# Fitting an antibody to a SMI1/KNR4 family protein

A surface that mixes exposed hydrophobic side chains with carboxylates poses two problems at once. A binder must cover the greasy groups while leaving the neighbouring charges with either water or a polar partner. The target here, a SMI1/KNR4 family (SUKH-1) protein from Eubacteriales, offers such a surface, and the binder is an antibody Fv. All structures and binding effects below come from computational prediction, not measurement.

Target sequence: MWAKFDFNDPYEGEIIESINNIPIPVEYIDFMKKHNGGEGDTGKSWLLLYPFEELVEINEDYQEYLKDGFIIGSNGGGELFGINGDGKYFIVPDIVEEEYLTVIGNSIENLPEDINRYWSNQ

Starting antibody: VH: QVQLVQSGAEVKKPGSSVKVSCKASGGTLEDYFVGWVRQAPGQGLEWVGSVLVSSGYANYARKFQGRVTITADKSSNIAYMELTSLRFEDTAVYYCARAMGREDSGSSSSRYAALAVWGQGTTVTVSS VL: QSALTQPPSASGSPGQSVTISCTGTYNKHIKYDHVSWYQQHAGKVPKLMIFEDSKRPSGVPDRFSGSKSGNTASLTVSGLQAEDEADYYCSSRVKYTLTLVFGGGTKLTVL

The predicted pose of the binder on its target:
């Protein structure tokens, strides 16, 4: 699934280990050191994965609405993707309310497939 | 080096359709976005939509949604834009452009948005 | 929808510098990504002059420079020459979307 993804160059900046006091999984940090986000077609959706250096600023907009997670990407069409305090990956509408948050997976490596599975089950 | 050559001018009646082609030579369209941009007489540039040639994934400006289809044939190195239900205000020069590649930029945003190589344009005139 | 605002015209004398602005409509829900600049001479196709706010493609003279601060990008043409007389368009992607927008264009006149 990542084979068709248009990755940015590796992240080479300062490593932060949390956003809004939520730990960033080490596997996510390691992924971003190789590929600093990017975008691509997952098969059933589009995935915009934000550059690591942009996450703090992006999540300032959501800290009031999202207590146990932070946003890492979007599909450009009304949904956001994030990581919760348990290191699980979720989808949520871009008008964020925690009761509409759905956990879809547990690793960045599987994220495109987990997104496709989510849409296949709707 | 890479050149984009578009199909010839078209004169169309209102309510009809037009399909413009964009063929690359001296380089590939595979692994690039191709954008379509139009310019009405005396007006500015307006984005119509884009396609990722390798996958056929296309995205359109909201005002054209439902009337435009942008496709590509990666084996023949040709991209297409078809606009239906033509109106007088669709009279314009239609350009195709290949966005930057990995050789030009390490940013996926630039490889979508920065239109590096332009075709010569195709004049579409909608007239009764 | 999102708009990029440019002055409709700009002018300068040969040898001087001219700066053209490109300002995104401020809205807390709409942010713009990197800015590109295009030059279009009358009757000709557009040419990419600046990408990623300030980078020049190969073959573009260094007297063309770009910058961005907040929601405003700027194209500066220094050492102005007669052949710089053209229309200039900024373009940007609405951040986190697949929407590409052009500014309305600026006609640069060399006096």
């Amino acid at each position: 699934m990542w084979a068709k993804f248009d990755f940015n160059d590796p992240y080479e900046g300062e490593i932060i280990e949390s956003i809004n006091n939520i730990p960033i999984p080490v596997e996510y940090i390691d992924f971003m050191k190789k590929h600093n986000g990017g975008e691509g077609d997952t098969g059933k959706s589009w995935l915009l994965l934000y550059p690591f250096e942009e996450l703090v600023e992006i999540n300032e907009d959501y800290q009031e609405y999202l207590k146990d997670g932070f946003i890492i990407g979007s599909n450009g069409g009304g949904e956001l993707f994030g990581i919760n305090g348990d290191g699980k990956y979720f989808i949520v509408p871009d008008i964020v309310e925690e009761e509409y948050l759905t956990v879809i997976g547990n690793s960045i490596e599987n994220l495109p497939e987990d997104i496709n599975r989510y849409w296949s089950n709707q | 080096q890479v050149q984009l050559v578009q199909s010839g001018a078209e004169v169309k009646k209102p309510g009809s359709s037009v399909k413009v082609s964009c063929k690359a030579s001296g380089g590939t369209l595979e692994d690039y976005f191709v954008g379509w941009v139009r310019q009405a007489p005396g007006q500015g540039l307006e984005w119509v939509g884009s396609v990722l040639v390798s996958s056929g994934y296309a995205n359109y400006a909201r005002k054209f949604q439902g009337r435009v289809t942008i496709t590509a044939d990666k084996s023949s190195n040709i991209a297409y834009m078809e606009l239906t239900s033509l109106r007088f205000e669709d009279t314009a020069v239609y350009y195709c452009a290949r966005a930057m590649g990995r050789e030009d930029s390490g940013s996926s945003s630039s490889r979508y948005a920065a239109l590096a190589v332009w075709g010569q344009g195709t004049t579409v005139t909608v007239s009764s | 929808q999102s708009a990029l605002t440019q002055p409709p015209s700009a002018s300068g004398s040969p040898g001087q510098s001219v700066t053209i602005s490109c300002t995104g409509t401020y809205n807390k829900h709409i942010k713009y990504d990197h800015v590109s600049w295009y030059q279009q001479h009358a009757g000709k196709v557009p040419k990419l002059m600046i990408f990623e706010d300030s980078k020049r493609p190969s073959g573009v003279p260094d007297r063309f420079s770009g910058s961005k601060s907040g929601n405003t990008a700027s194209l500066t043409v220094s050492g102005l020459q007669a052949e710089d007389e053209a229309d200039y368009y900024c373009s940007s992607r609405v951040k986190y979307t697949l929407t590409l927008v052009f500014g309305g264009g600026t006609k640069l006149t060399v006096l």

Antibody residues carry the prefix HC (heavy chain) or LC (light chain) and are numbered sequentially along each chain. Unprefixed residues belong to the target.

Initially, HC F33, HC Y57 and LC L98 lie against W46, while LC Y96 covers Y50 and I58. HC R102 and HC R111 form salt bridges with D6, and LC R93 pairs with E39. Each variant is built from and compared with the working design, the best found so far.

## The CDR3 loops and their neighbours

For HC A99S, in CDR3, the predicted effect on binding is an increase. Neither alanine nor serine holds a steady contact with the target, so the effect is probably indirect. The antibody repositions: HC L52 meets W46, and HC D31 pairs with K4, although it also approaches the like-charged D41. Meanwhile, HC CDR3 gives up hydrogen bonds to F7, N8 and D9. This variant becomes the working design.

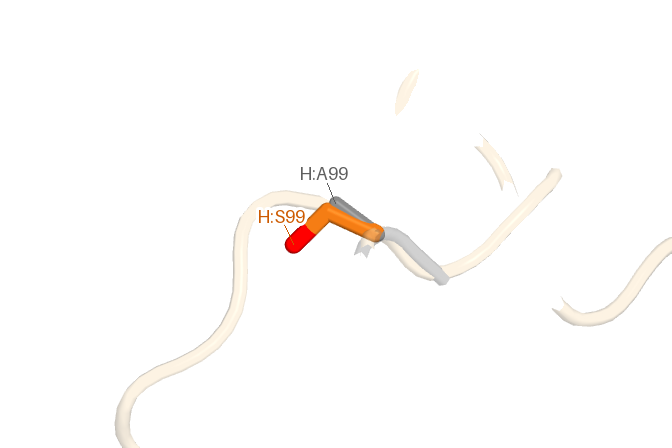
HC A99S with the old binder overlaid on the new pose, the old side chain gray and the new one orange; target residues, blue in these close-ups, are too distant to appear. These views use one predicted model apiece and draw its polar contacts as dashes; the discussion ignores those that don't recur across predictions.

The LC Y32R/R93Y/L98G form is predicted to grip the target far less tightly, and it is discarded. Beforehand, LC Y32 in CDR1 touches E54, while in CDR3 LC R93 pairs with E39 and LC L98 lies across W46, L48 and G76. The variant cannot be placed reliably. Removing both a charge partner and a hydrophobic cover is plausibly costly, but their shares cannot be separated.

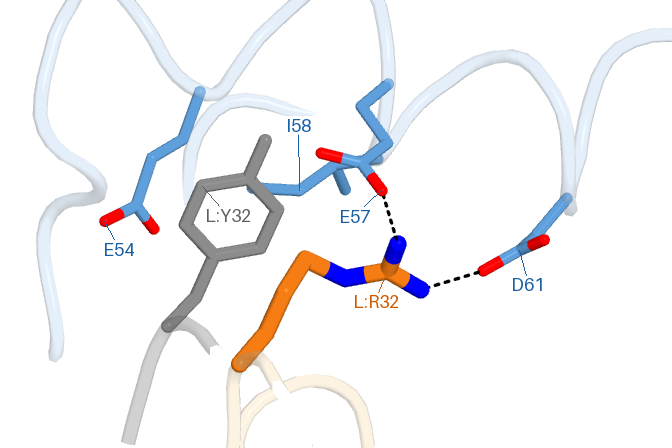
LC Y32R beside target residues E54, E57, I58 and D61.

Put simply, HC R102V is expected to make the binder stick much less tightly. This CDR3 arginine rests against K4 and hydrogen bonds to the backbone of A3, K4 and F5. Valine keeps no steady contact, probably because it lacks the reach, and the salt bridge from HC R111 to D6 also disappears. Arginine stays.

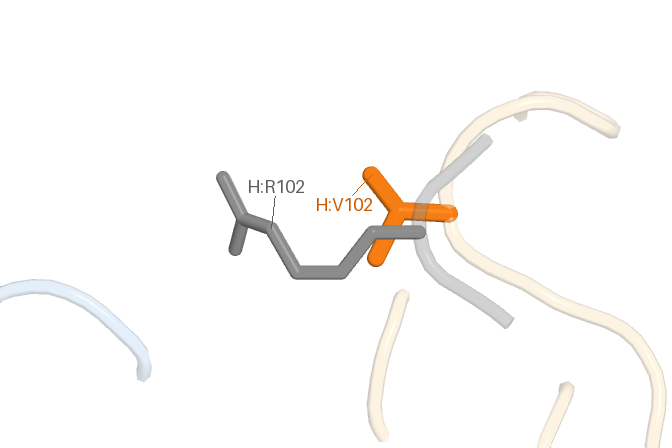
HC R102V with the old binder overlaid on the new pose and no target residue near enough to draw.

Predicted binding for HC F33Y/N59D/S109Y shows a large decrease. In the working design, HC F33 in CDR1 contacts W46, HC N59 in CDR2 grazes G76 and G77, and HC S109 in CDR3 sits against G38 and E39 while hydrogen bonding to N8. No dependable pose emerges for the variant. Crowding by either tyrosine or added negative charge near an acidic target could be responsible, and none of the changes is kept.

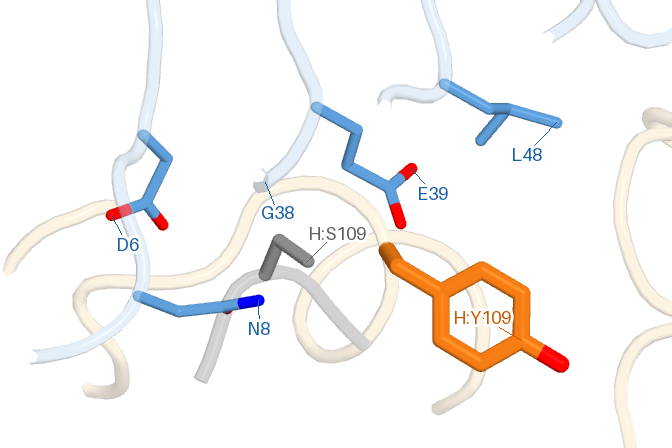
HC S109Y overlaid on the earlier pose, near target residues D6, N8, G38, E39 and L48.

An antibody carrying HC F33N/R111K/L98I, the last change being on LC, is modelled to hold the target far more weakly and is set aside. HC F33 and LC L98 both cover W46, and HC R111 pairs with D6. The new placement is too uncertain to read. Asparagine offers little hydrophobic surface, lysine keeps the charge but changes its geometry, and isoleucine branches closer to the backbone than leucine. Any of these may matter.

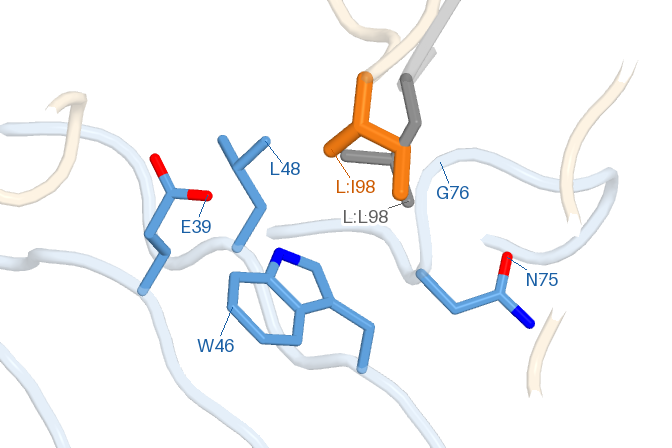
LC L98I with target residues E39, W46, L48, N75 and G76.

## HC CDR2 and the light-chain edge

HC Y57M/R102Y/S107T should make the binder stick more tightly, according to the prediction. In CDR2, HC Y57 contacts S45 and W46 and hydrogen bonds to the N75 backbone, whereas the flexible methionine settles against N75 and G77. Tyrosine at HC 102 replaces arginine's backbone hydrogen bonds with packing against K4 and D6, suggesting that a large neutral residue can serve here. HC S107 only brushes F7 and D9, and threonine has no steady contact. Nearby, HC S109 trades its hydrogen bond to N8 for one to E39. No single change can claim the gain, and all three enter the working design.

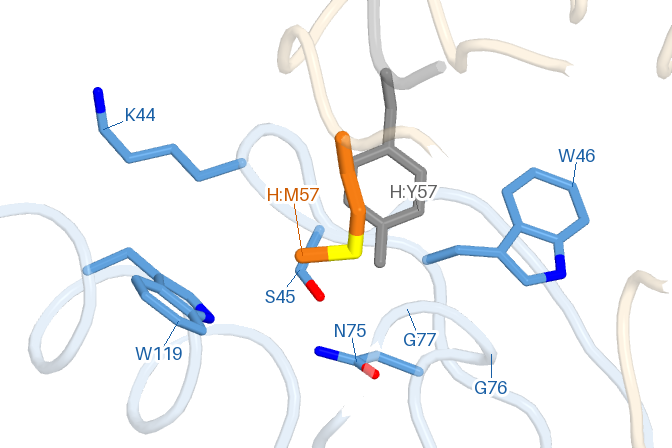
HC Y57M among target residues K44, S45, W46, N75, G76 and G77.

For LC H29G, in CDR1, computed binding is essentially unchanged. Histidine only skims D61 and glycine has no steady contact, which fits a peripheral position. The model also loses the salt bridge from HC R111 to D6 and a hydrogen bond from LC Y96 to E54, so neither seems indispensable. The working design keeps histidine.

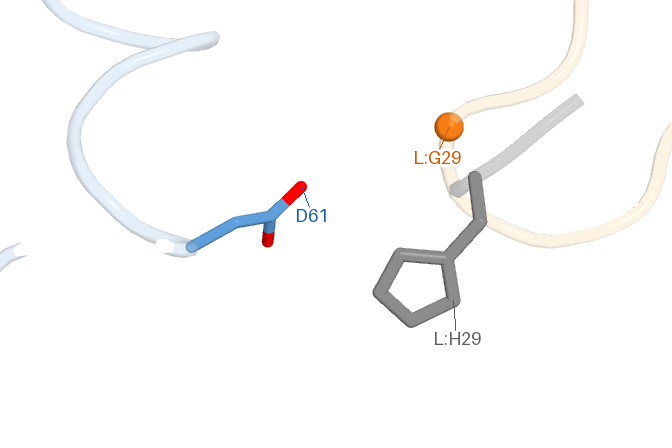
LC H29G near target residue D61.

The HC L52G form is predicted to grip the target far less tightly. This CDR2 leucine lies against W46, and without it the antibody has no reliable placement. Glycine probably uncovers part of the indole ring and may also loosen the loop. Because the change is made alone, it is direct evidence for keeping leucine.

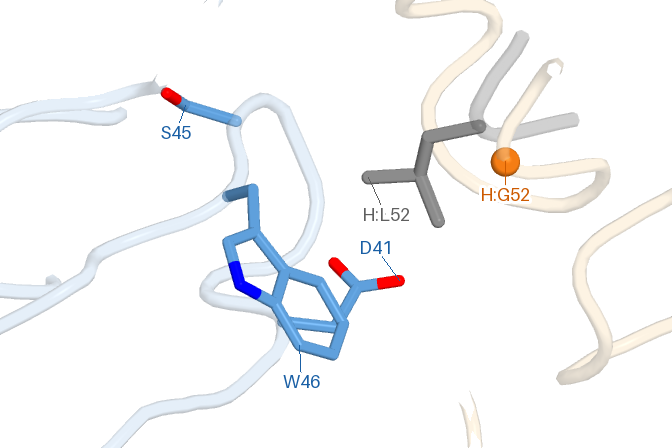
HC L52G with target residues D41, S45 and W46.

In short, LC Y96W is expected to make the binder stick less tightly. Both CDR3 aromatics contact Y50, E54 and I58, but tryptophan lacks tyrosine's hydrogen bond to E54. That loss was tolerated with LC H29G, so it is unlikely to be the whole explanation. The larger ring may disturb the wider fit, since LC K31 loses its salt bridge to E57 and HC S109 its hydrogen bond to E39. Tyrosine is retained.

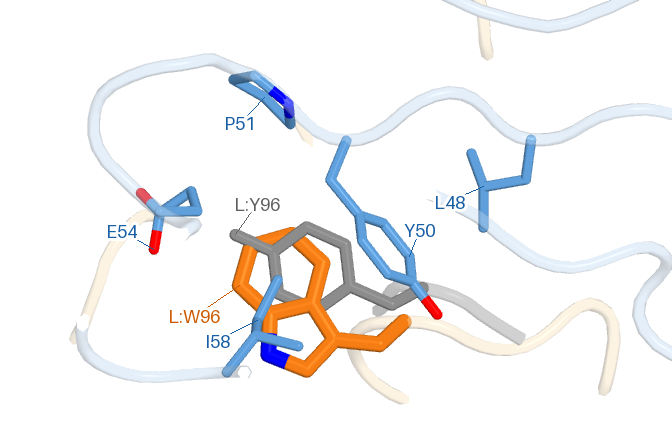
LC Y96W against target residues L48, Y50, P51, E54 and I58.

## W46 and its polar border

The computed effect of HC S55E/Y102L with LC R93G is a steep fall in binding. These changes replace the CDR2 serine beside K44, the ring against K4 and D6, and the arginine paired with E39. The resulting pose is unreliable. Glutamate might seem to suit K44, but the variant also grows more negative against an acidic surface, one possible reason for the loss. It is not carried forward.

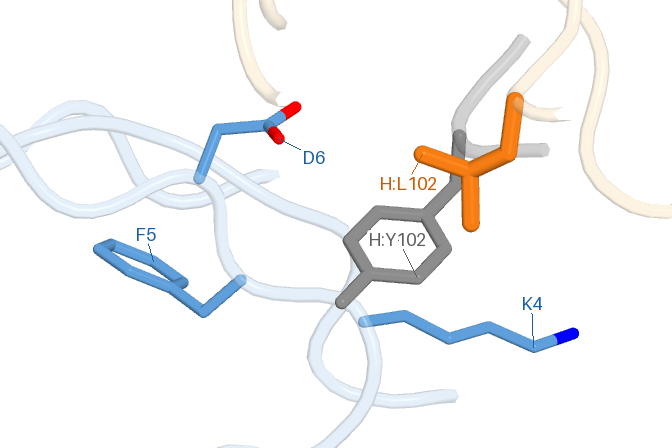
HC Y102L overlaid on the earlier pose, beside target residues K4, F5 and D6.

The form combining HC D31G/L52V with LC T97I is modelled to hold on much more weakly and is also dropped. Beforehand, HC D31 in CDR1 pairs with K4 near D41, HC L52 contacts W46, and LC T97 in CDR3 grazes L48. No trustworthy complex is obtained. Shortening HC L52 fits the glycine result, although the other changes may contribute.

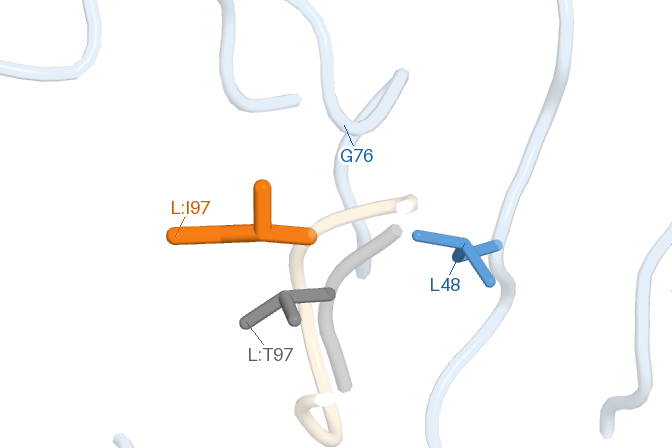
LC T97I overlaid on the earlier pose, near target residues L48 and G76.

HC N59H/S109R with LC L98I is expected to make the binder stick far less tightly. The pose shifts, and HC H59 hydrogen bonds to the N75 backbone where asparagine only skimmed G76. Arginine at HC 109 bonds to N8 and, through its backbone, to D6, but abandons serine's contacts with E39. Isoleucine at LC 98 keeps W46 and G76 but loses L48. The salt bridges from HC R111 to D6 and LC K31 to E57 also break. The new hydrogen bonds apparently fail to compensate, and the working design stands.

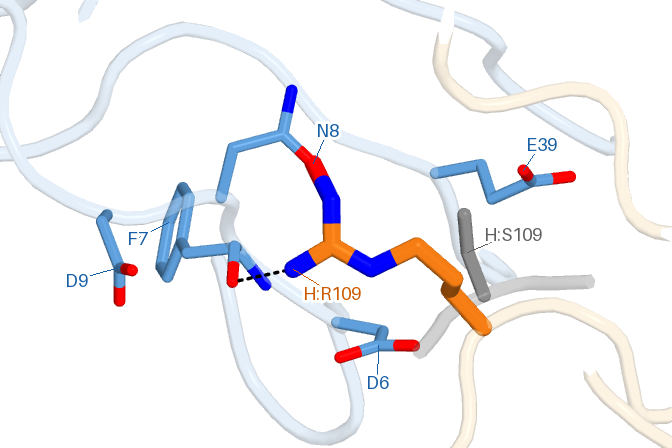
HC S109R with target residues D6, F7, N8, D9 and E39.

For HC S54G/Y112H, predicted binding increases. HC S54 in CDR2 gives up a hydrogen bond to D41, and HC Y112 in CDR3 gives up one to D6 along with its contact with W46. Neither replacement touches the target steadily. Instead, HC S108 bonds to D6 through its own backbone, bonds to the E39 backbone, and displaces HC S109 as the neighbour of E39. The smaller residues may let CDR3 settle differently, though their separate roles are unknown. Both join the working design.

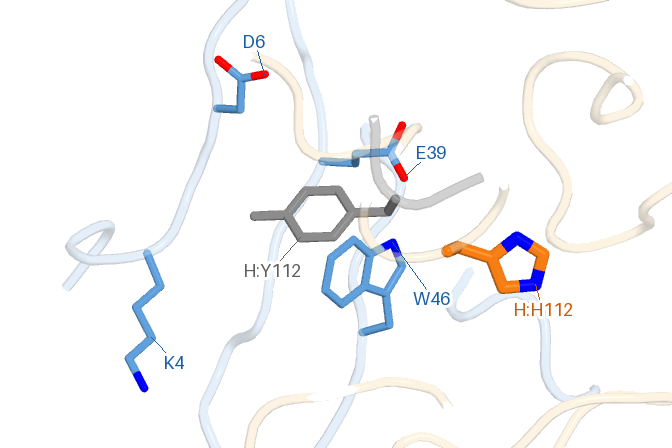
HC Y112H with target residues K4, D6, E39 and W46.

The HC L52A/S55I form with LC Y96F is predicted to grip far less tightly. Alanine scarcely reaches W46, while isoleucine contacts S45 and W46 in place of serine's K44. Phenylalanine keeps Y50 but exchanges P51 and E54 for I58. The pose moves, separating HC S108 from E39 and HC M57 from N75. Shortening HC L52 again accompanies a loss, though it is not isolated here, and the variant is discarded.

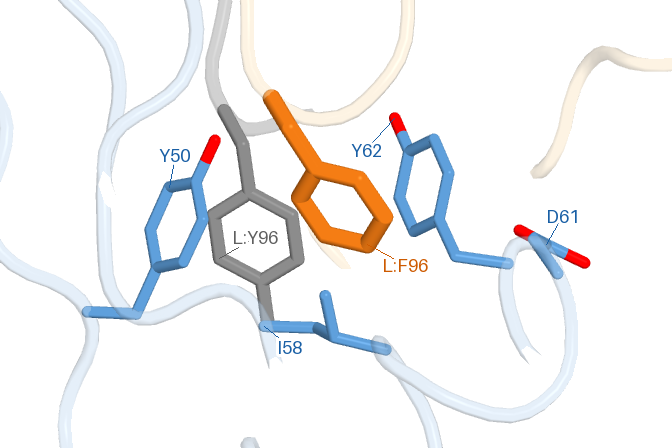
LC Y96F with the old binder overlaid on the new pose, near target residues Y50, I58, D61 and Y62.

## The assembled interface

The best design overall carries HC A99S/S54G/Y57M/R102Y/S107T/Y112H and the original light chain. Its interface is confidently modelled, and its predicted binding is far better than that of the starting antibody.

Final antibody: VH: QVQLVQSGAEVKKPGSSVKVSCKASGGTLEDYFVGWVRQAPGQGLEWVGSVLVGSGMANYARKFQGRVTITADKSSNIAYMELTSLRFEDTAVYYCARSMGYEDSGTSSSRHAALAVWGQGTTVTVSS VL: QSALTQPPSASGSPGQSVTISCTGTYNKHIKYDHVSWYQQHAGKVPKLMIFEDSKRPSGVPDRFSGSKSGNTASLTVSGLQAEDEADYYCSSRVKYTLTLVFGGGTKLTVL

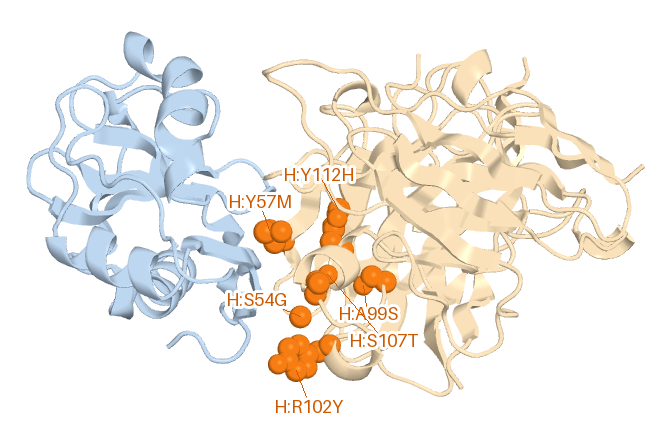
The final complex, with the target pale blue, the binder pale orange and side chains that differ from the start shown as orange spheres.

The predictions favor hydrophobic cover around W46, supplied by HC F33, HC L52, HC M57 and LC L98. The evidence is clearest for leucine at HC 52, since changes at the other positions occur only in combinations. Beside Y50, P51 and E54, LC 96 fares better as tyrosine than as tryptophan.

At the acidic border, the favored design places a small polar residue, HC S108, against D6 and E39, and positive charges at LC R93 and LC K31 opposite E39 and E57. HC 102 appears to need a long or large side chain, arginine or tyrosine.

The predictions argue against shrinking HC 52, putting valine at HC 102 or enlarging LC 96. More tentatively, they discourage bulky residues at HC 109 and removal of the LC R93 charge. Fewer direct contacts at HC 54 and HC 112 are acceptable, apparently because the neighbouring residues can settle into a better fit.